# Reading an antibody interface with excisionase

The target, a bacterial excisionase: MTITYVKLGWVKAKIIEQHKGFTDDALNRMRQTGKIVEGVHWKKVRGVVVYNYEKLDEYFDNDGIAA

The starting antibody Fv: VH: EVQLVQSGAEVKKPGESLKISCKGSGYSFIHGVLHWVRQAPGQRLEWMGSIILLIGKPAYNQKFKDRFVFSLDTSVSTAYLQISSLKAEDTAVYYCARSLPFDLVYWGQGTTVTVSS VL: DIQMTQSPSSVSASVGDRVTITCSASQGIGKFLNWYQQKPGKAPKLLIYHASSLQSGVPSRFSGSGSGTDFTLTISSLQPEDFATYYCQYENINDQTFGGGTKLEIK

Backbone model:
Amino acid sequence: MTITYVKLGWVKAKIIEQHKGFTDDALNRMRQTGKIVEGVHWKKVRGVVVYNYEKLDEYFDNDGIAA
Amino acid sequence: EVQLVQSGAEVKKPGESLKISCKGSGYSFIHGVLHWVRQAPGQRLEWMGSIILLIGKPAYNQKFKDRFVFSLDTSVSTAYLQISSLKAEDTAVYYCARSLPFDLVYWGQGTTVTVSS
Amino acid sequence: DIQMTQSPSSVSASVGDRVTITCSASQGIGKFLNWYQQKPGKAPKLLIYHASSLQSGVPSRFSGSGSGTDFTLTISSLQPEDFATYYCQYENINDQTFGGGTKLEIK
Repeated sequence: MTITYVKLGWVKAKIIEQHKGFTDDALNRMRQTGKIVEGVHWKKVRGVVVYNYEKLDEYFDNDGIAA
Repeated sequence: EVQLVQSGAEVKKPGESLKISCKGSGYSFIHGVLHWVRQAPGQRLEWMGSIILLIGKPAYNQKFKDRFVFSLDTSVSTAYLQISSLKAEDTAVYYCARSLPFDLVYWGQGTTVTVSS
Repeated sequence: DIQMTQSPSSVSASVGDRVTITCSASQGIGKFLNWYQQKPGKAPKLLIYHASSLQSGVPSRFSGSGSGTDFTLTISSLQPEDFATYYCQYENINDQTFGGGTKLEIK
């Protein structure tokens, strides 16, 4: 059985909200306070903020943080 | 339960060095930002700087760019504040505080440092 | 770079009183403002985050308001355990400036 996984990669906040439920406002607060890391979880491309879906998934799916 | 436990009180003479530890438990140590804050007797809280736990990148308040070094040992879930060439004005309580996603903040109990002749 | 100015520096009040503490930022900071309570010999305790959001476990008599440059912490009916020093804090990765504090004392 062959399983093909689709990586979403660098996406805009709307995709993160649709898949993870974090609003754009919540993501912005995390960026501004440094709780998600520039160059790892997010970056700017020509002034547009994009998020690494897989890195955010890994970061928030690790244990230890109460929802 | 998320906890930050700091090393015990220190009494030092001017010119000496010290290293305060801040050990985290109850969750993954590499999440969030760890801040160092000091409070001299009778004074306001004073932010010294931070370290991004995932990548070990420190950022210092300009006032604390000299003599103060932040570091990590992730293998034992511990952050360190090293102070060299201690001065009398370094007498204070030193706190570590951890800011996590979803607006969670946890503080260590504080480490009292007394610098006197 | 951002300066946080708290007012008043101290206030004397009785149990049951309503107390209002203000905090002003030298520049607009949106809602990136926290309120802390500190009792002698203890670490600060977060009361309000993002200007107006009540931290879990904090009594509802505490409330925060404001955006931009002007912020207010209100305690609607003082209890004996509320006598402490209160700090506002700008929260940004590059700047975590605290206000000068407001000492709330029993009259």

Each chain is numbered sequentially, and antibody residues are marked VH or VL. The target site combines helical residues, including R29, Q32, T33, Y59 and F60, with loop residues such as F22, G34, K35, V37 and V40.

Nothing here is measured: all structures and effects come from a structure prediction model. Each trial modifies the baseline, the best design so far.

## Trial 1

VH P101 packs against target K35, Y59 and F60, while VL E91 touches T33 and forms a salt bridge with K35. What does VH P101E/VL E91T do?

Result: A large predicted loss, with no reliable pose. Placing charge beside aromatic rings or removing the salt bridge could each be responsible.

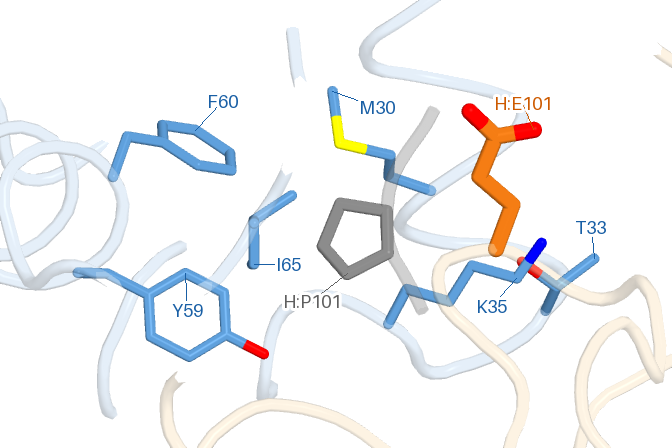
VH P101E overlaid on the earlier pose near K35, Y59 and F60, with the old side chain gray, the new orange and target residues blue. Only one of the repeated predictions is pictured each time, with dashes for its possible hydrogen bonds; the discussion ignores those that don't recur across predictions.

## Trial 2

VH L54 rests on target V37 and V40. VL I93 packs on T33 and G34 and shares a backbone hydrogen bond with Q32. How does VH L54I/VL I93V fare?

Result: Predicted affinity is lower. All these contacts persist, so they explain neither the loss nor which swap causes it.

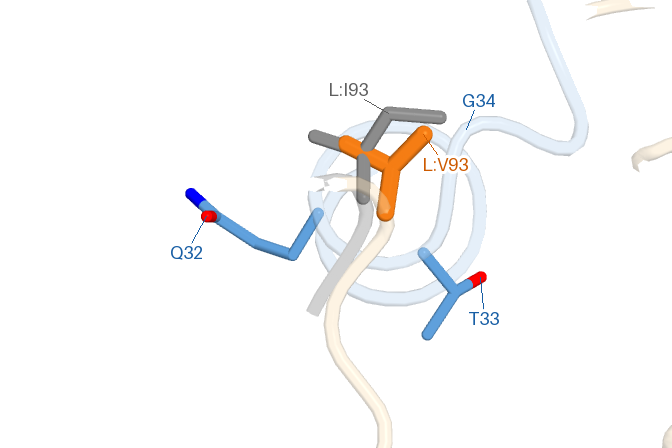
VL I93V beside target Q32, T33 and G34.

## Trial 3

VH I55 touches target V37. What happens with the aromatic swap VH I55Y?

Result: The variant is predicted to bind more weakly. Tyrosine reaches both V37 and V40, and VH F102 picks up I65. Despite the added contacts, a compact aliphatic side chain may fit better here.

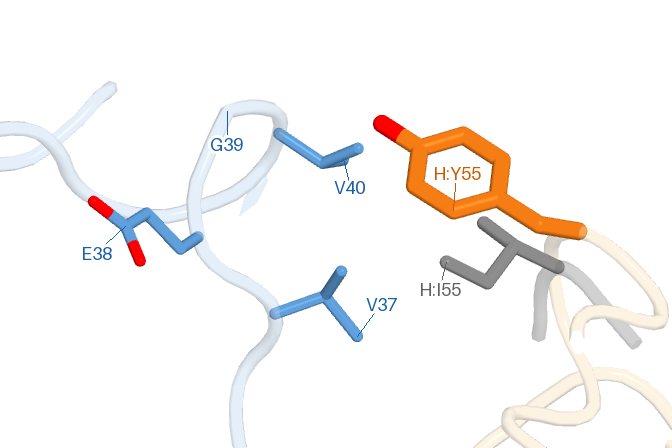
VH I55Y near target V37 and V40.

## Trial 4

VH L54 covers target V37 and V40. What follows when VH L54R puts a charge there?

Result: The swap is predicted to be deleterious. Arginine touches V40 and H41 but leaves V37, while VH H31 gains D63 and VH F102 gains I65. The valine patch probably suits a nonpolar partner better.

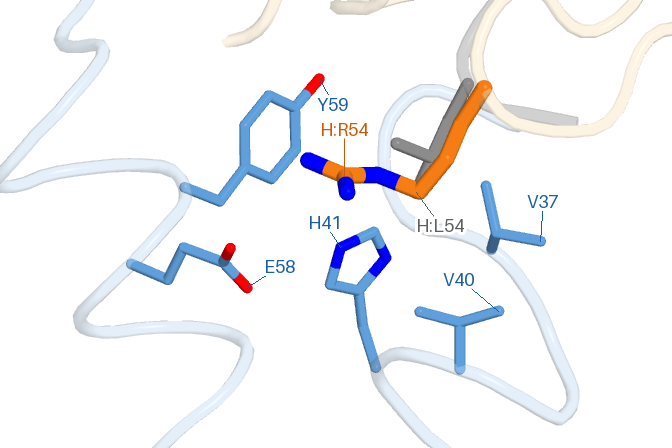
VH L54R near target V37, V40 and H41.

## Trial 5

The VH G32 backbone hydrogen-bonds to target Y59, and VH D103 forms a salt bridge with R29. What is the effect of VH G32H/D103N?

Result: The pair is predicted to be neutral, and the baseline stands. In a shifted pose, histidine packs on Y59 and hydrogen-bonds to its backbone, while asparagine has no stable partner. VH H31 moves from Y59 to E58, VH V33 loses G34, and VH L54 loses V37. The new contacts may offset the lost ones.

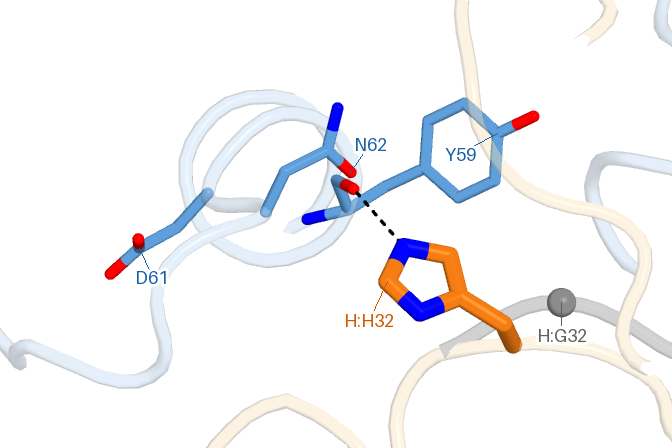
VH G32H near target Y59, with the old binder overlaid on the new pose.

## Trial 6

VH L104, in CDR-H3, makes no consistent target contact. Does VH L104R matter?

Result: A predicted gain, and VH L104R enters the baseline. Arginine only grazes target G64 and I65, too little to explain the gain. A polar residue may simply suit this peripheral position better than leucine.

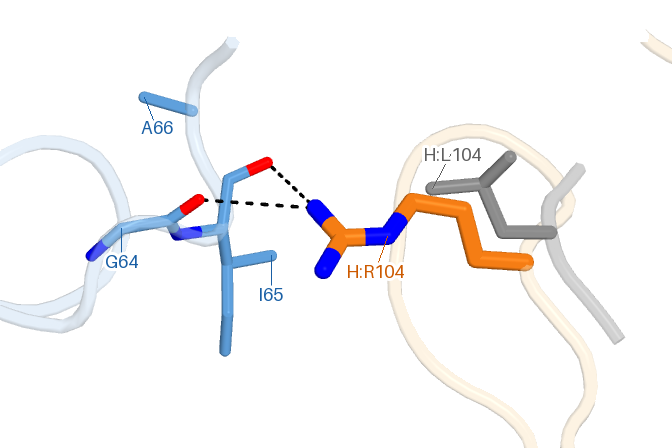
VH L104R near target G64 and I65.

## Trial 7

VH I52 packs against target V37. How does the polar swap VH I52N compare?

Result: Predicted affinity is about the same, so isoleucine stays. Asparagine just brushes G34 and V37, and VH P101 adds M30. Close packing from position 52 seems dispensable.

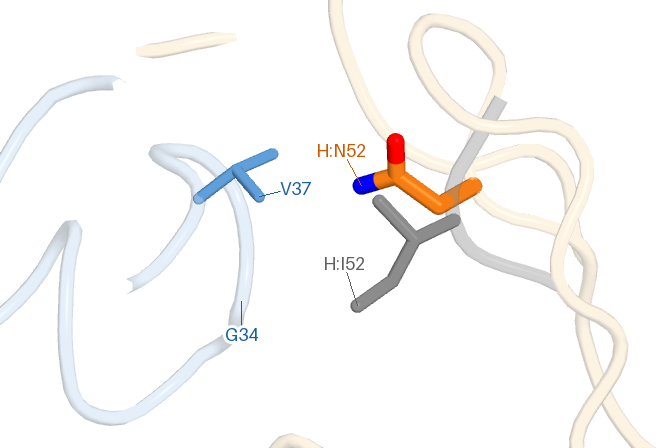
VH I52N near target G34 and V37.

## Trial 8

VH V33 lies against target G34, and VH L54 against V37 and V40. What comes of VH V33F/L54N?

Result: The variant is predicted to bind far worse, and no pose is dependable. Phenylalanine may crowd the target backbone, or asparagine may cover the valines poorly; this pair cannot separate the two.

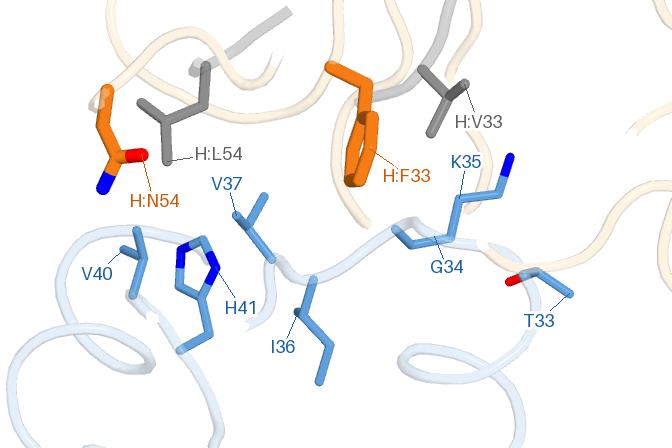
VH V33F/L54N with target G34, V37 and V40.

## Trial 9

VH G32 meets target Y59 through a backbone hydrogen bond. What does adding a ring with VH G32Y do?

Result: Predicted affinity is much lower, with no trustworthy pose. Tyrosine may be too large here. The smaller histidine is accommodated in trial 5, though with a second swap and a shifted pose.

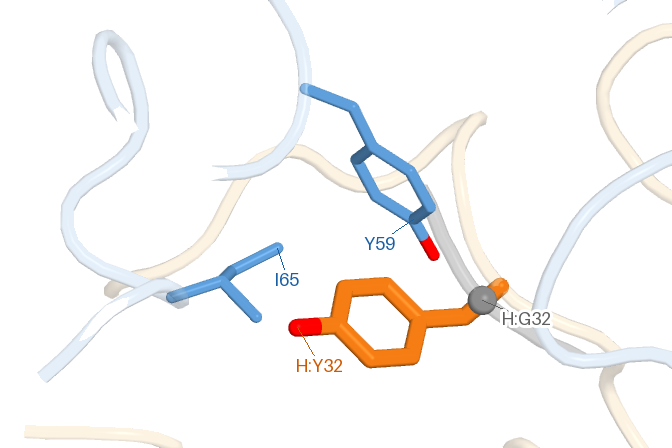
VH G32Y overlaid on the earlier pose near target Y59 and I65.

## Trial 10

VH H31 packs on target Y59, whereas VL Q96 has no lasting target contact. Where does VH H31Y/VL Q96N lead?

Result: This design is predicted to bind more tightly, and both swaps join the baseline. VH Y31 touches Y59 and G64, VH P101 adds M30, and VL N96 remains without a partner. Tyrosine's broader reach is a plausible cause, but neither swap is tested alone.

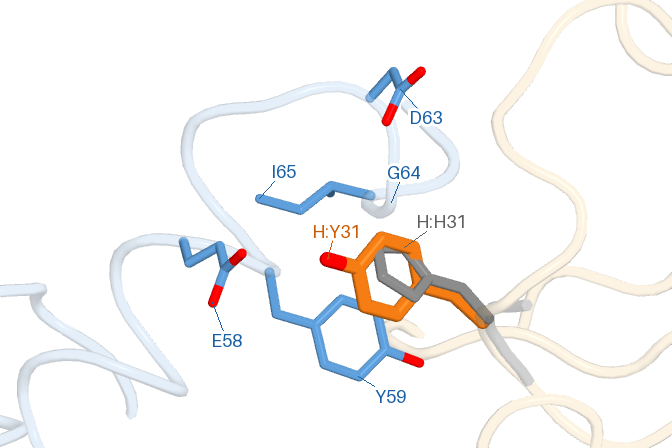
VH H31Y near target Y59 and G64.

## Trial 11

VH D103 pairs with target R29. What happens when VH D103Y trades the acid for a ring?

Result: A large predicted loss. The antibody adopts a different pose, with the tyrosine on target Y53. Since trial 5 gives up the same salt bridge without a net loss, tyrosine's bulk may be part of the problem.

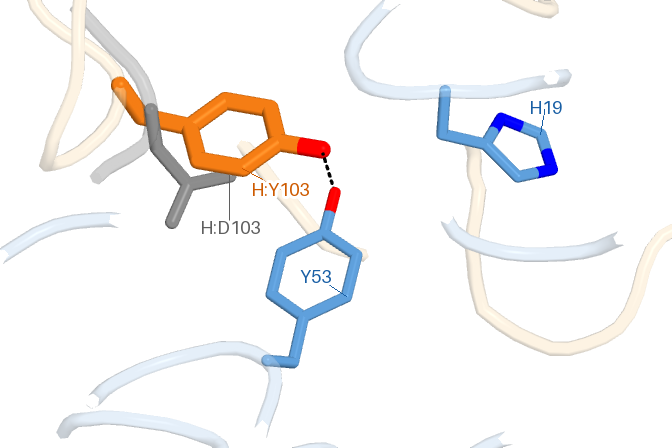
VH D103Y near target H19 and Y53, with the old binder overlaid on the new pose.

## Trial 12

VH Y31 touches target Y59 and G64, and VH P101 sits among M30, K35, Y59 and F60. How does VH Y31V/P101M perform?

Result: It is predicted to bind much more weakly. The pose shifts, leaving valine without a steady contact and methionine against F22, D57, F60 and D61. The VH L54–V40, VH F102–F60 and VH D103–R29 contacts disappear. Losing the aromatic surface, proline's rigidity or both may unseat the loops.

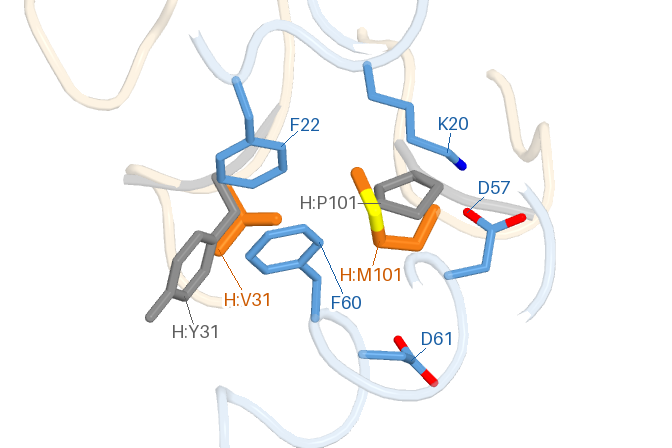
VH Y31V/P101M with target F22, D57, F60 and D61, the old binder overlaid on the new pose.

## Trial 13

VH L54 packs on target V37 and V40. What difference does VH L54Y make?

Result: The swap is predicted to be neutral and is not kept. Tyrosine retains both valines, adds H41 and hydrogen-bonds to K55, while VH Y27 reaches D63. The ring apparently replaces leucine's packing, with no net benefit from the extra contacts.

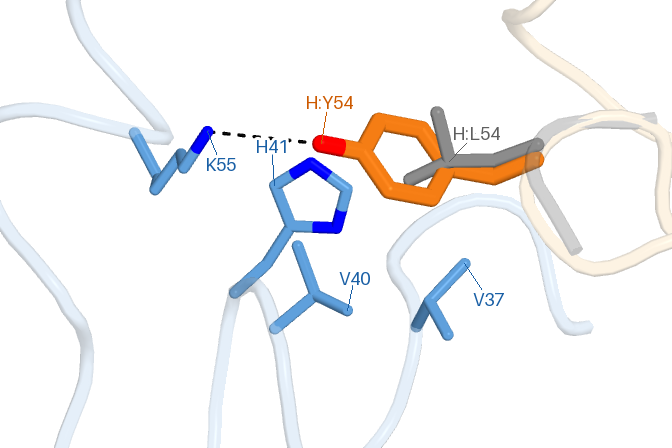
VH L54Y with target V37, V40, H41 and K55.

## Trial 14

In the current baseline, VH R104 has no persistent target contact. Does reversing its charge with VH R104E change anything?

Result: Predicted affinity is essentially unchanged, and arginine remains. Glutamate also lacks a partner, suggesting that the gain in trial 6 does not depend on positive charge.

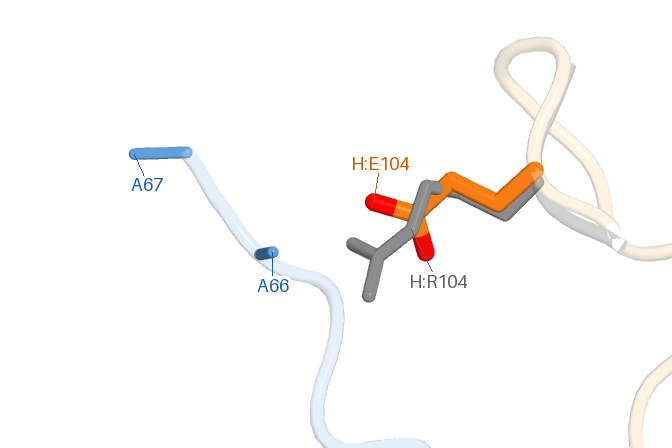
VH R104E near target A66 and A67.

## Trial 15

VL H50 packs against target R29. What does the larger ring of VL H50W bring?

Result: There is no clear predicted gain or loss, so histidine stays. Tryptophan keeps R29 and extends to D25. Either ring can presumably lie against the arginine.

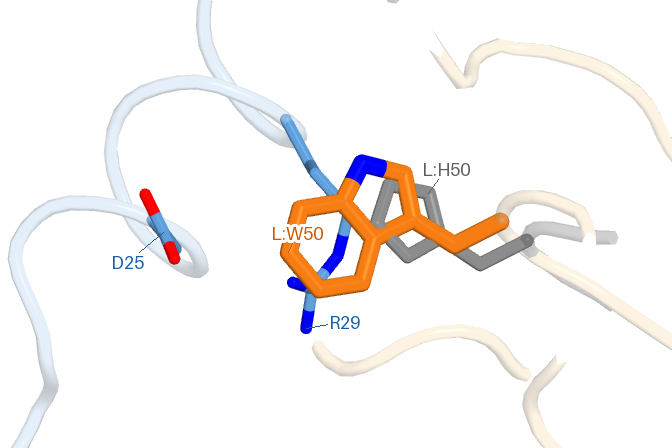
VL H50W beside target D25 and R29.

## What this target wants

The best design overall: VH: EVQLVQSGAEVKKPGESLKISCKGSGYSFIYGVLHWVRQAPGQRLEWMGSIILLIGKPAYNQKFKDRFVFSLDTSVSTAYLQISSLKAEDTAVYYCARSLPFDRVYWGQGTTVTVSS VL: DIQMTQSPSSVSASVGDRVTITCSASQGIGKFLNWYQQKPGKAPKLLIYHASSLQSGVPSRFSGSGSGTDFTLTISSLQPEDFATYYCQYENINDNTFGGGTKLEIK

It carries VH H31Y/L104R and VL Q96N, has a confidently modelled interface, and is predicted to bind far better than the start.

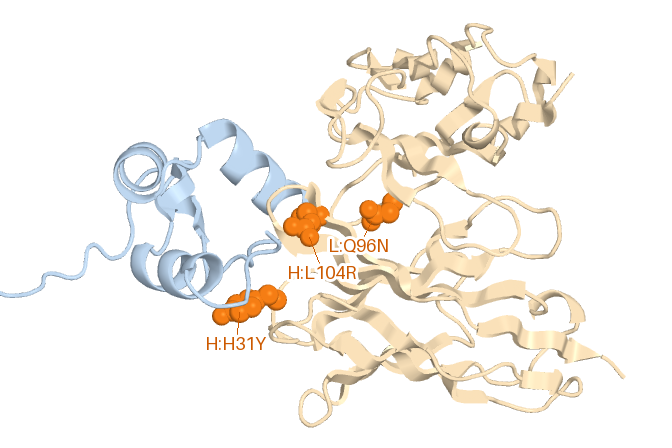
The final complex, with the target pale blue, the binder pale orange and the changed side chains as orange spheres.

The predictions favor a nonpolar center, with VH P101 and F102 against target M30 and F60, and VH Y31 and the G32 backbone meeting Y59. Target V37 and V40 suit leucine or tyrosine at VH 54, beside isoleucine at VH 55. Polar contacts flank this packing: acidic VH D103 pairs with R29, acidic VL E91 with K35, and the VL I93 backbone with Q32. Rings at VL 32 and 50 cover R29. Peripheral VH 104 does well with either charge.

The predictions argue against tyrosine at VH 32, 55 or 103 and arginine at VH 54. Paired swaps also suggest caution in replacing VH P101, enlarging VH V33 or removing the charge of VL E91, though none is tested alone. Extra contacts by themselves do not ensure a predicted gain.